The target is a thioesterase family protein from Erysipelotrichaceae, and the sequence shown may be one domain of it: MELYSVIYRTVEAENLAMVMKSGDLPVLATPQMIAWMEEASCKIAQTKEGYNTVGISMNVSHDAPSPLHARIRIVSHLLEVQGKIYTFEVSAYCGDTCIGKGVHKRAAVNRERFMAKLN
The starting design is an antibody Fv with a heavy chain (HC) and a light chain (LC), each numbered sequentially from its first residue: VH: QVKLVQSGAEVKKPGASVKVSCKASGYTFNFYYLAWVRQAPGQGLEWIGEILPSNGKTNYAQKFQGRATMTADTSTSTVYMELSSLRSEDTAVYYCAREEGYEDLLDVWGQGTTVTVSS VL: DIQMTQSPSSLSASVGDRVTITCQASQDISKFLNWYQQKPGKAPKLLIYYANTLQSGVPSRFSGSGSGTDYTFTISSLQPEDIATYYCQQDYGKYLTFGGGTKVEIK

Modelled complex:
Amino acid sequence: MELYSVIYRTVEAENLAMVMKSGDLPVLATPQMIAWMEEASCKIAQTKEGYNTVGISMNVSHDAPSPLHARIRIVSHLLEVQGKIYTFEVSAYCGDTCIGKGVHKRAAVNRERFMAKLN
Amino acid sequence: QVKLVQSGAEVKKPGASVKVSCKASGYTFNFYYLAWVRQAPGQGLEWIGEILPSNGKTNYAQKFQGRATMTADTSTSTVYMELSSLRSEDTAVYYCAREEGYEDLLDVWGQGTTVTVSS
Amino acid sequence: DIQMTQSPSSLSASVGDRVTITCQASQDISKFLNWYQQKPGKAPKLLIYYANTLQSGVPSRFSGSGSGTDYTFTISSLQPEDIATYYCQQDYGKYLTFGGGTKVEIK
């Protein structure tokens, strides 16, 4: 079982806070960093056929800004599986600098039954 | 805080129908399946079926298909289970139980409704 | 339907004894197996889900194990308040089914 996932992303114009409307500056948007952390976590969460994971919490800090064209390394580490609840430690780096970190939780749900609840 | 309160005991003759209610509180009624489970005297637990209140979708165990009818009244947060063509073998305690929204576990149960079928 | 065969149907043990209950599914249920406790006159209470995960507030003397078709429920040290009937239940299939139950008594 893989316990770690690492992905690399480059900050492009569409990832800037001013463009995503999450701030007024041309720096990596906090929600974009969080979306990449969630993406990395999804790669670890192995589910049974007919199941998907859904995010249920994200508690992270964004500790340093990153400019346009910065290369970001995103790391997700599976800490615990309790029933169908997955707990991840998530972090992001620009070079040697940790730019954000925290804890993410996902639930494995039956796709059909879960989607029925929305409609 | 999640609570399921069922209607009172019923005495019926063979061939009649019975309708048991289950009033929910303390959670978002429409979002959760609600199941019915019965227990004949001295016997084990038997799943009858389930209903999703938001759209009225039901699933009935094969044994009860055609005899059990479940409905939901979202304005009163109440589910009803009607069992027709009663026989002495239908004498049981009838429970409602909520299915937890992510893992679909029967995590909260009503107090039970005793239905007695006798001639 | 997926049939659940639970054994034994009853047992008697002393306080402090290790108690083991087994449940066999008629097909592979991939750990979609739950355990309930029912005390006389009360509704069932979920103890264990997904074969081995304890519900919040459940004492650690309760445990579950197994995979595929074969599952085991264990009370490591039986206490007086554990007098109850225990049921396994599968939620792998569209239709939920319960085992026949195991009545546990103190001798």
Every structure and every binding outcome below is computed; no measured affinity supports any of them.

Benchmarked against the starting design, which serves as the first parent, the variant with serine in place of HC Tyr33 and proline in place of HC Leu52 is predicted to rank lower for binding. In the parent, Tyr33 in CDR-H1 rests against target Arg113 and Lys117, while Leu52 in CDR-H2 covers target Ala116 and Lys117. The model cannot place the variant reliably, so its new contacts are unknown. Both replacements are smaller, and lost contact surface is a plausible cause. The parent is retained.

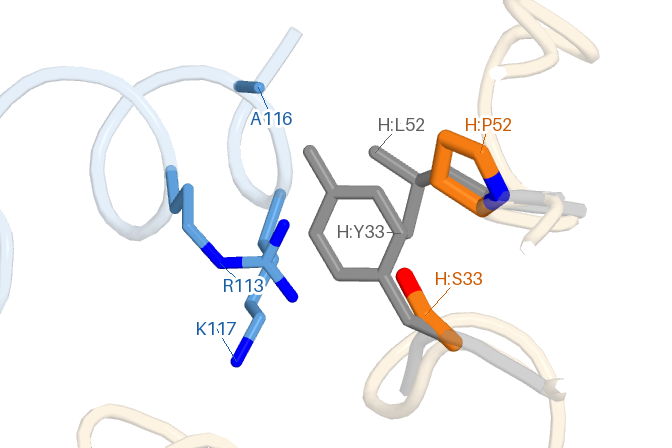
Serine in place of HC Tyr33 and proline in place of HC Leu52, near target Arg113, Ala116 and Lys117; the old side chains are gray, the new ones orange and the target's residues blue. In every panel, a dashed line is a polar contact in that particular model; the discussion ignores those that don't recur across predictions.

Relative to the parent, the variant with isoleucine in place of HC Gly101 and leucine in place of HC Glu103 is predicted to bind better. Both positions lie in CDR-H3. Ile101 keeps the backbone hydrogen bond to target Lys117 that Gly101 made. Glu103 used its side chain to hydrogen-bond the backbone of target Lys84 and also touched Ile85; Leu103 instead bonds Lys84 through its own backbone and rests against that residue. LC Tyr92 loses its contact with target Lys48. These contacts do not clearly account for the predicted gain, though the added apolar bulk may contribute. This variant becomes the parent.

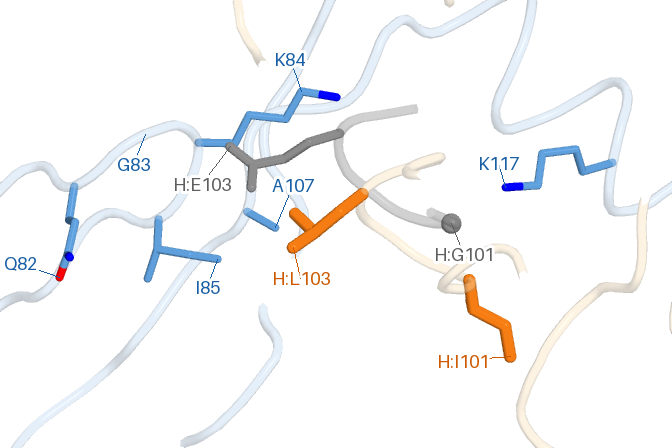
Leucine in place of HC Glu103 and isoleucine in place of HC Gly101, with target Gln82, Gly83, Lys84, Ile85, Ala107 and Lys117.

With tryptophan in place of HC Tyr33, glutamate in place of LC Tyr50 and lysine in place of LC Thr53, binding to the target drops sharply, per the model. In the parent, the Tyr33 side chain hydrogen-bonds the backbone of target Lys117 and lies against that residue. In CDR-L2, Tyr50 contacts target Gly83 and Lys84, and Thr53 contacts Gly83. No dependable pose is available for the variant. Lys53 would bring positive charge close to target Lys84, a possible source of repulsion, but the three replacements cannot be separated here. The parent stays.

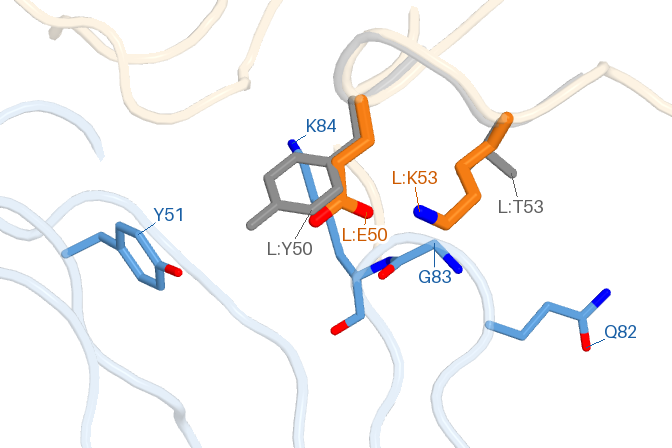
Glutamate in place of LC Tyr50 and lysine in place of LC Thr53, with target Tyr51, Gln82, Gly83 and Lys84.

The predicted affinity of the variant carrying lysine in place of HC Phe31, tyrosine in place of HC Glu50 and tryptophan in place of LC Phe32, set against the parent, comes out far behind. Phe31 has no lasting target contact in the parent. Glu50, in CDR-H2, forms a salt bridge with target Arg113, and LC Phe32, in CDR-L1, lies against target Tyr51, Lys84, Val109 and Asn110. The variant's own interface is not resolved with confidence. Tyrosine cannot supply the negative charge that Glu50 offers Arg113, which may explain part of the loss. The parent is unchanged.

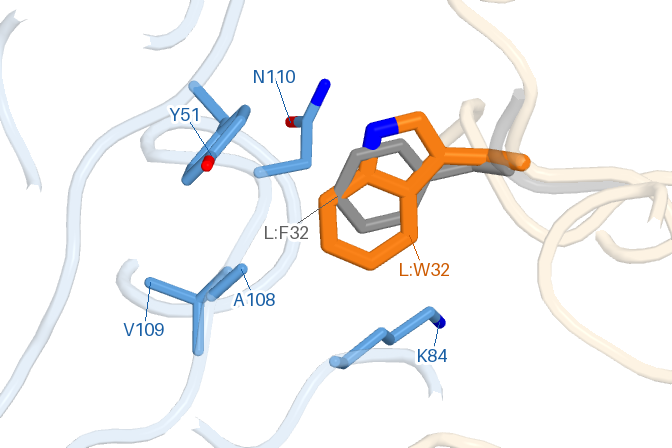
Tryptophan in place of LC Phe32, with target Tyr51, Lys84, Ala108, Val109 and Asn110.

Tryptophan in place of HC Tyr33, tryptophan in place of LC Phe32 and glutamate in place of LC Tyr50 together strengthen binding to the target, according to the prediction. HC Trp33 hydrogen-bonds the backbone of target Arg113 through its side chain and covers Arg113 and Lys117. LC Trp32 gives up Val109 and Asn110 but reaches Lys48 and Gly83 while keeping Tyr51 and Lys84. LC Glu50 bonds target Gln82 through its backbone and the backbone of Lys84 through its side chain. Elsewhere, HC Lys57 gains a salt bridge with target Glu112, LC Asn52 a hydrogen bond with Gln82, and LC Tyr92 a backbone hydrogen bond to Lys48. An acidic residue beside Lys84 and larger aromatic surfaces plausibly help, though no single replacement can be credited. This variant is the new parent.

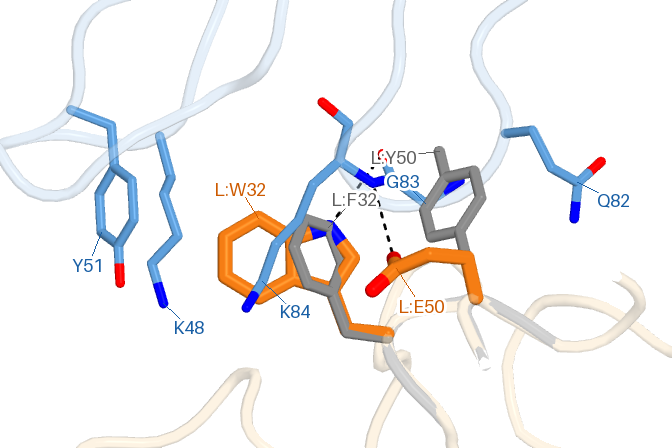
Tryptophan in place of LC Phe32 and glutamate in place of LC Tyr50, with target Lys48, Tyr51, Gln82, Gly83 and Lys84.

Benchmarked against the parent, the variant with tyrosine in place of HC Trp33, glycine in place of HC Asp104 and tyrosine in place of LC Glu50 is predicted to rank far lower for binding. The binder settles in a different pose. Tyr33 keeps Lys117 but not Arg113. Asp104, in CDR-H3, had salt bridges with target Arg113 and Lys117; Gly104 makes only slight contact with Arg113. LC Tyr50 now rests on Tyr51, and the hydrogen bonds of Glu50 are gone. The loss of two acidic side chains next to basic target residues is a likely contributor. The parent is kept.

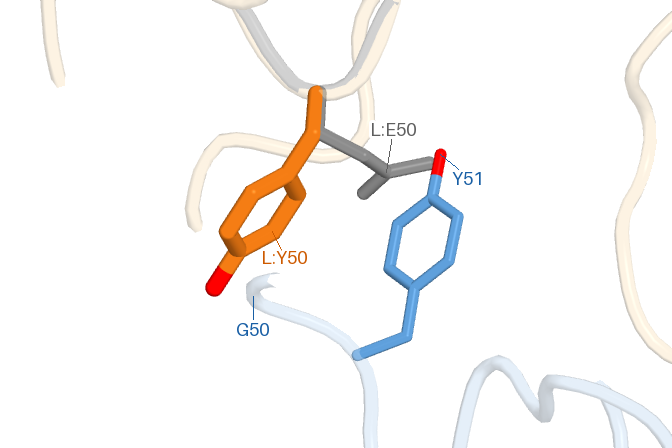
Tyrosine in place of LC Glu50, with target Gly50 and Tyr51.

Relative to the parent, the variant with phenylalanine in place of HC Tyr102 and lysine in place of LC Thr53 is predicted to bind much worse. Tyr102, in CDR-H3, sits against target Val54, Ile56 and Phe114, whereas Thr53 only grazes Gln82. The variant has no trustworthy pose. Phenylalanine differs from tyrosine only by a hydroxyl, for which the parent shows no hydrogen bond, so the contacts leave the size of the drop unexplained. The parent carries on.

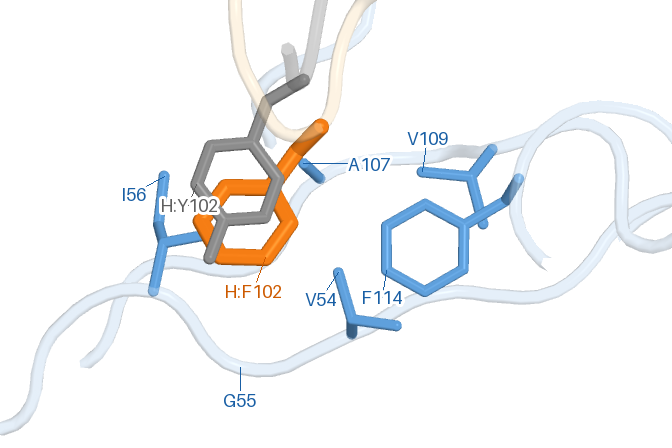
Phenylalanine in place of HC Tyr102, with target Val54, Gly55, Ile56, Ala107, Val109 and Phe114.

With proline in place of HC Leu52, aspartate in place of HC Asn59 and aspartate in place of LC Asn52, binding to the target falls by a wide margin, per the model. The pose shifts. Pro52 has only light contact with target Ala116 and Lys117, Asp59 loses the faint contact Asn59 had with Arg113, and LC Asp52 loses the hydrogen bond to Gln82. HC Lys57 gains contact with target Asn119, including a hydrogen bond to its backbone, and HC Glu99 gains a salt bridge with Lys117. Against that, HC Trp33 and HC Glu50 both let go of Arg113, and the gains probably do not compensate. The parent remains.

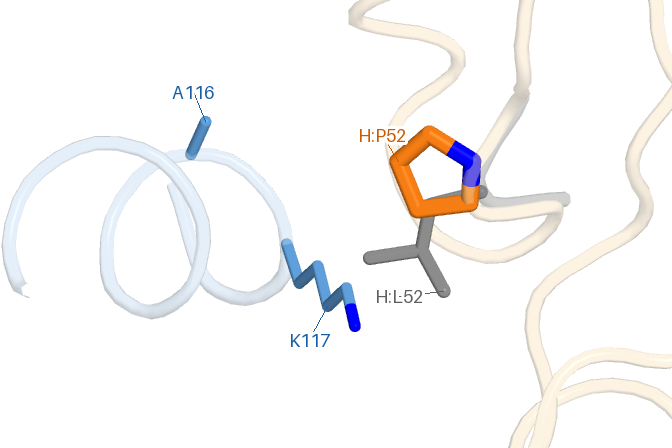
Proline in place of HC Leu52, with target Ala116 and Lys117.

The predicted affinity of the variant with leucine in place of HC Tyr102 and tyrosine in place of LC Lys31, set against the parent, comes out behind. Leu102 touches target Ile56 and Ala107 but no longer Val54 or Phe114. LC Tyr31, in CDR-L1, lies more firmly on Gln82 and Gly83 than Lys31 did. HC Trp33 loses its hydrogen bond to the backbone of Arg113, and HC Leu52 loses Lys117. Leucine is apolar but lacks an aromatic ring, so it may fill this site less well. The parent is retained.

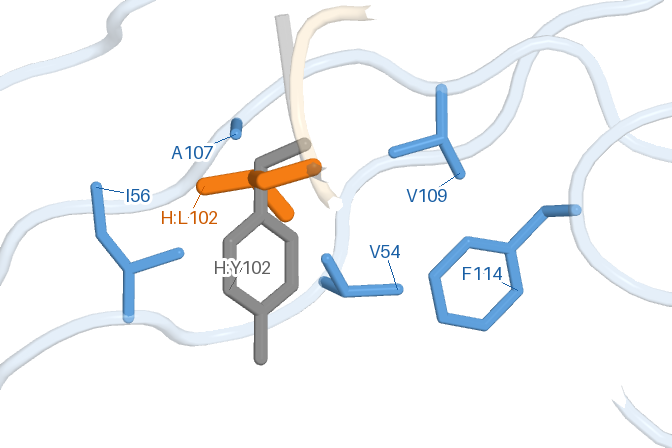
Leucine in place of HC Tyr102, with target Val54, Ile56, Ala107, Val109 and Phe114.

Glutamate in place of HC Asn30 and leucine in place of LC Glu50 together weaken binding to the target severely, according to the prediction. Asn30, in CDR-H1, has no steady contact to lose. LC Glu50 contacts Gln82, Gly83 and Lys84, and its side chain hydrogen-bonds the backbone of Lys84. The variant's pose is too uncertain to read. Leucine has neither the charge nor the hydrogen-bonding side chain of glutamate, which may account for some of the loss. The parent stands.

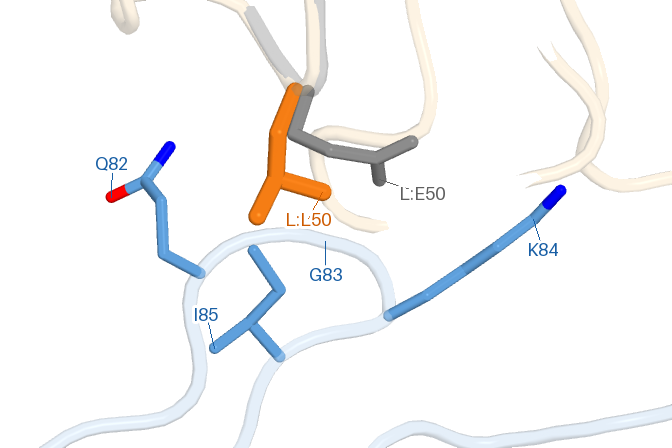
Leucine in place of LC Glu50, with target Gln82, Gly83, Lys84 and Ile85.

Benchmarked against the parent, the variant with arginine in place of HC Glu50 and isoleucine in place of HC Leu103 is predicted to rank far lower for binding. Glu50 holds target Arg113 in a salt bridge; Leu103 bonds Lys84 through its backbone and covers Lys84 and Ile85. No reliable contacts can be read from the variant. Arginine reverses the charge facing Arg113, so repulsion is a reasonable suspicion, but the share due to isoleucine is unknown. The parent does not change.

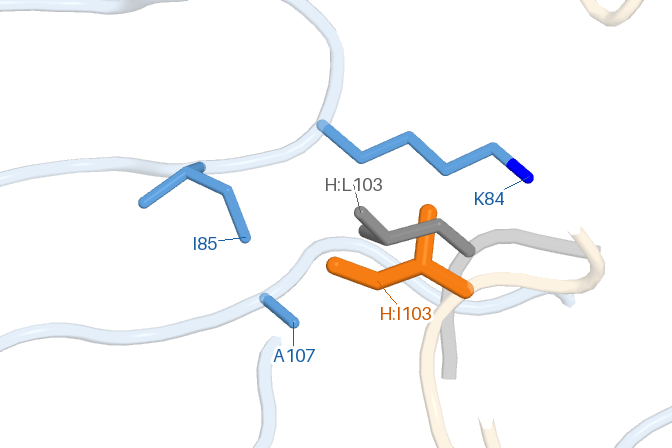
Isoleucine in place of HC Leu103, with target Lys84, Ile85 and Ala107.

Relative to the parent, the variant with lysine in place of HC Leu52, phenylalanine in place of HC Tyr102 and leucine in place of LC Trp32 is predicted to bind much worse. The parent residues contact, respectively, target Ala116 and Lys117; Val54, Ile56 and Phe114; and Lys48, Tyr51, Gly83 and Lys84. The model offers no firm pose for the variant. Lysine at HC position 52 would put like charge beside target Lys117, one possible cause among three changes. The parent is kept.

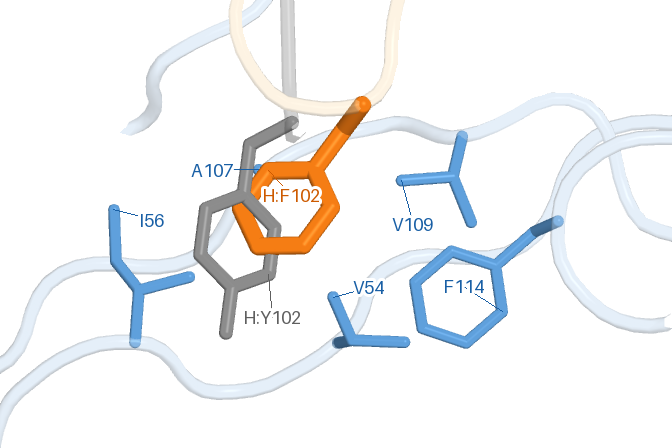
Phenylalanine in place of HC Tyr102, with target Val54, Ile56, Ala107, Val109 and Phe114.

With isoleucine in place of HC Glu99 and glutamate in place of HC Asp104, binding to the target drops, per the model. Ile99 still touches Arg113 but cannot form the salt bridge Glu99 made. Glu104 keeps a salt bridge with Arg113, exchanges the one with Lys117 for one with Lys84, and adds contact and a hydrogen bond with Tyr51. HC Phe31 gains Lys117 and HC Ile101 gains Phe114. However, HC Trp33 loses its hydrogen bond to the backbone of Arg113, while HC Leu52 and HC Ile101 lose their contacts with Lys117. Weaker charge pairing around Arg113 and Lys117 may outweigh the gains. The parent remains in place.

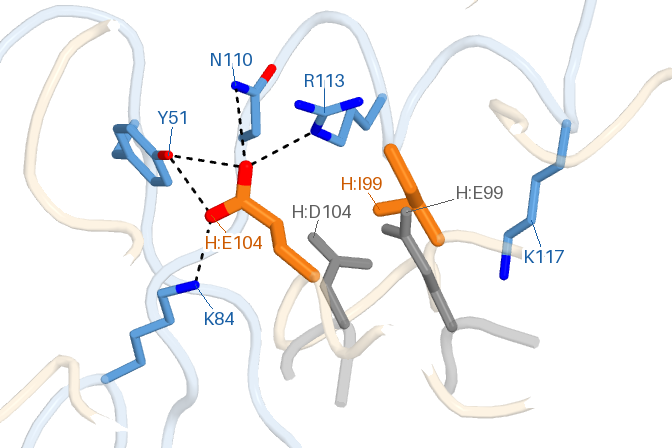
Glutamate in place of HC Asp104 and isoleucine in place of HC Glu99, with target Tyr51, Lys84, Asn110, Arg113 and Lys117.

The predicted affinity of the variant with tyrosine in place of LC Asn52 and histidine in place of LC Tyr92, set against the parent, comes out far behind. Asn52 hydrogen-bonds and contacts target Gln82, while Tyr92, in CDR-L3, rests on Lys48 and bonds it through the backbone. The variant's placement is not dependable. Tyrosine is much bulkier than asparagine and may not be accommodated beside Gln82, though the effect of histidine cannot be separated. The parent continues.

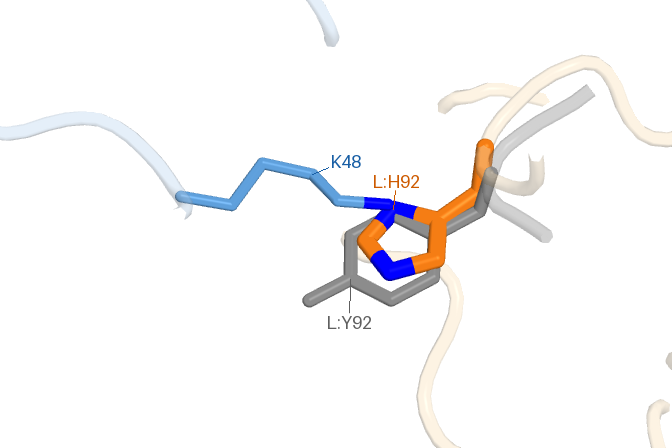
Histidine in place of LC Tyr92, with target Lys48.

Lysine in place of HC Phe31, serine in place of HC Glu100 and aspartate in place of LC Lys31 together strengthen binding to the target, according to the prediction. The two heavy-chain positions change little at the interface: each has slight contact with target Lys117 before and after. LC Lys31 had only loose contact with Val81, Gln82 and Gly83, whereas Asp31 forms a hydrogen bond with Gln82. That new polar contact is the clearest candidate for the gain, though the replacements were not tested apart. This variant becomes the parent.

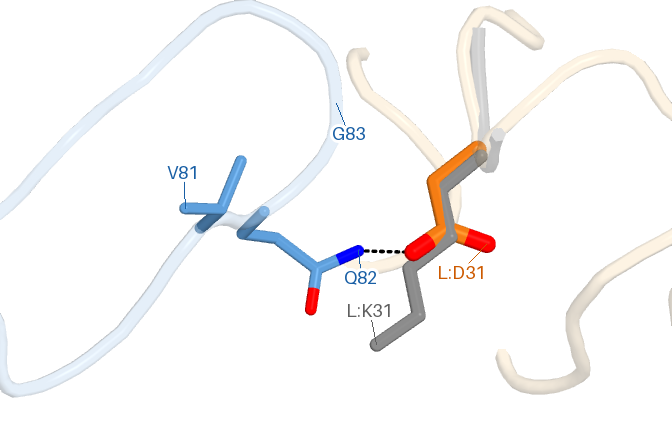
Aspartate in place of LC Lys31, with target Val81, Gln82 and Gly83.

Benchmarked against the parent, the variant with lysine in place of LC Thr53 and leucine in place of LC Lys94 is predicted to rank far lower for binding. Neither Thr53 nor Lys94, which lies in CDR-L3, has a steady target contact in the parent, and the variant has no confident placement. The contacts therefore do not explain the result. The parent is unchanged.

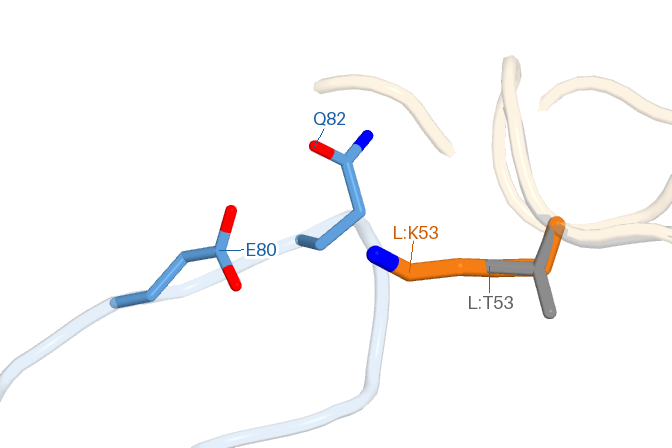
Lysine in place of LC Thr53, with target Glu80 and Gln82.

The best design overall is thus the variant with HC Lys31, HC Ser100 and LC Asp31, which also carries the earlier accepted replacements. It is predicted to bind far better than the starting design, with moderate confidence in its interface: VH: QVKLVQSGAEVKKPGASVKVSCKASGYTFNKYWLAWVRQAPGQGLEWIGEILPSNGKTNYAQKFQGRATMTADTSTSTVYMELSSLRSEDTAVYYCARESIYLDLLDVWGQGTTVTVSS VL: DIQMTQSPSSLSASVGDRVTITCQASQDISDWLNWYQQKPGKAPKLLIYEANTLQSGVPSRFSGSGSGTDYTFTISSLQPEDIATYYCQQDYGKYLTFGGGTKVEIK

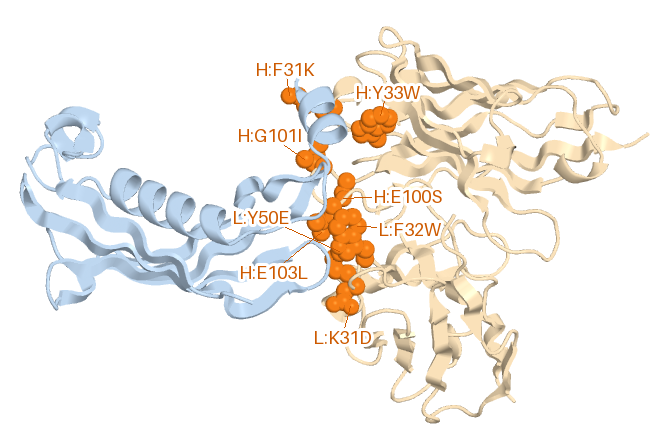
The whole final complex, with the target in pale blue, the binder in pale orange and the side chains that differ from the start as orange spheres.

The predictions favor a binder that meets this target's basic surface with acidic side chains. On the heavy chain, Glu50, Glu99 and Asp104 pair with target Arg113, and Asp104 also pairs with Lys117; every variant that changes one of them loses ground, always alongside other replacements. Trp33 appears to suit the Arg113 and Lys117 surface, while Leu52 should stay apolar and not become proline or lysine. Tyr102 seems to serve the apolar site at Val54, Ile56 and Phe114 better than phenylalanine or leucine, and Leu103 is favored near Lys84 and Ile85.

On the light chain, the favored residues are Trp32 as a broad aromatic, Glu50 for the Lys84 region, and Asp31 and Asn52 as polar partners for Gln82. Tyr92 is best left alone at Lys48. Lysine at position 53 is the replacement to avoid most clearly: it falls behind in every combination tried, although its contacts do not show why. Because replacements were always made together, these preferences describe combinations more securely than single residues.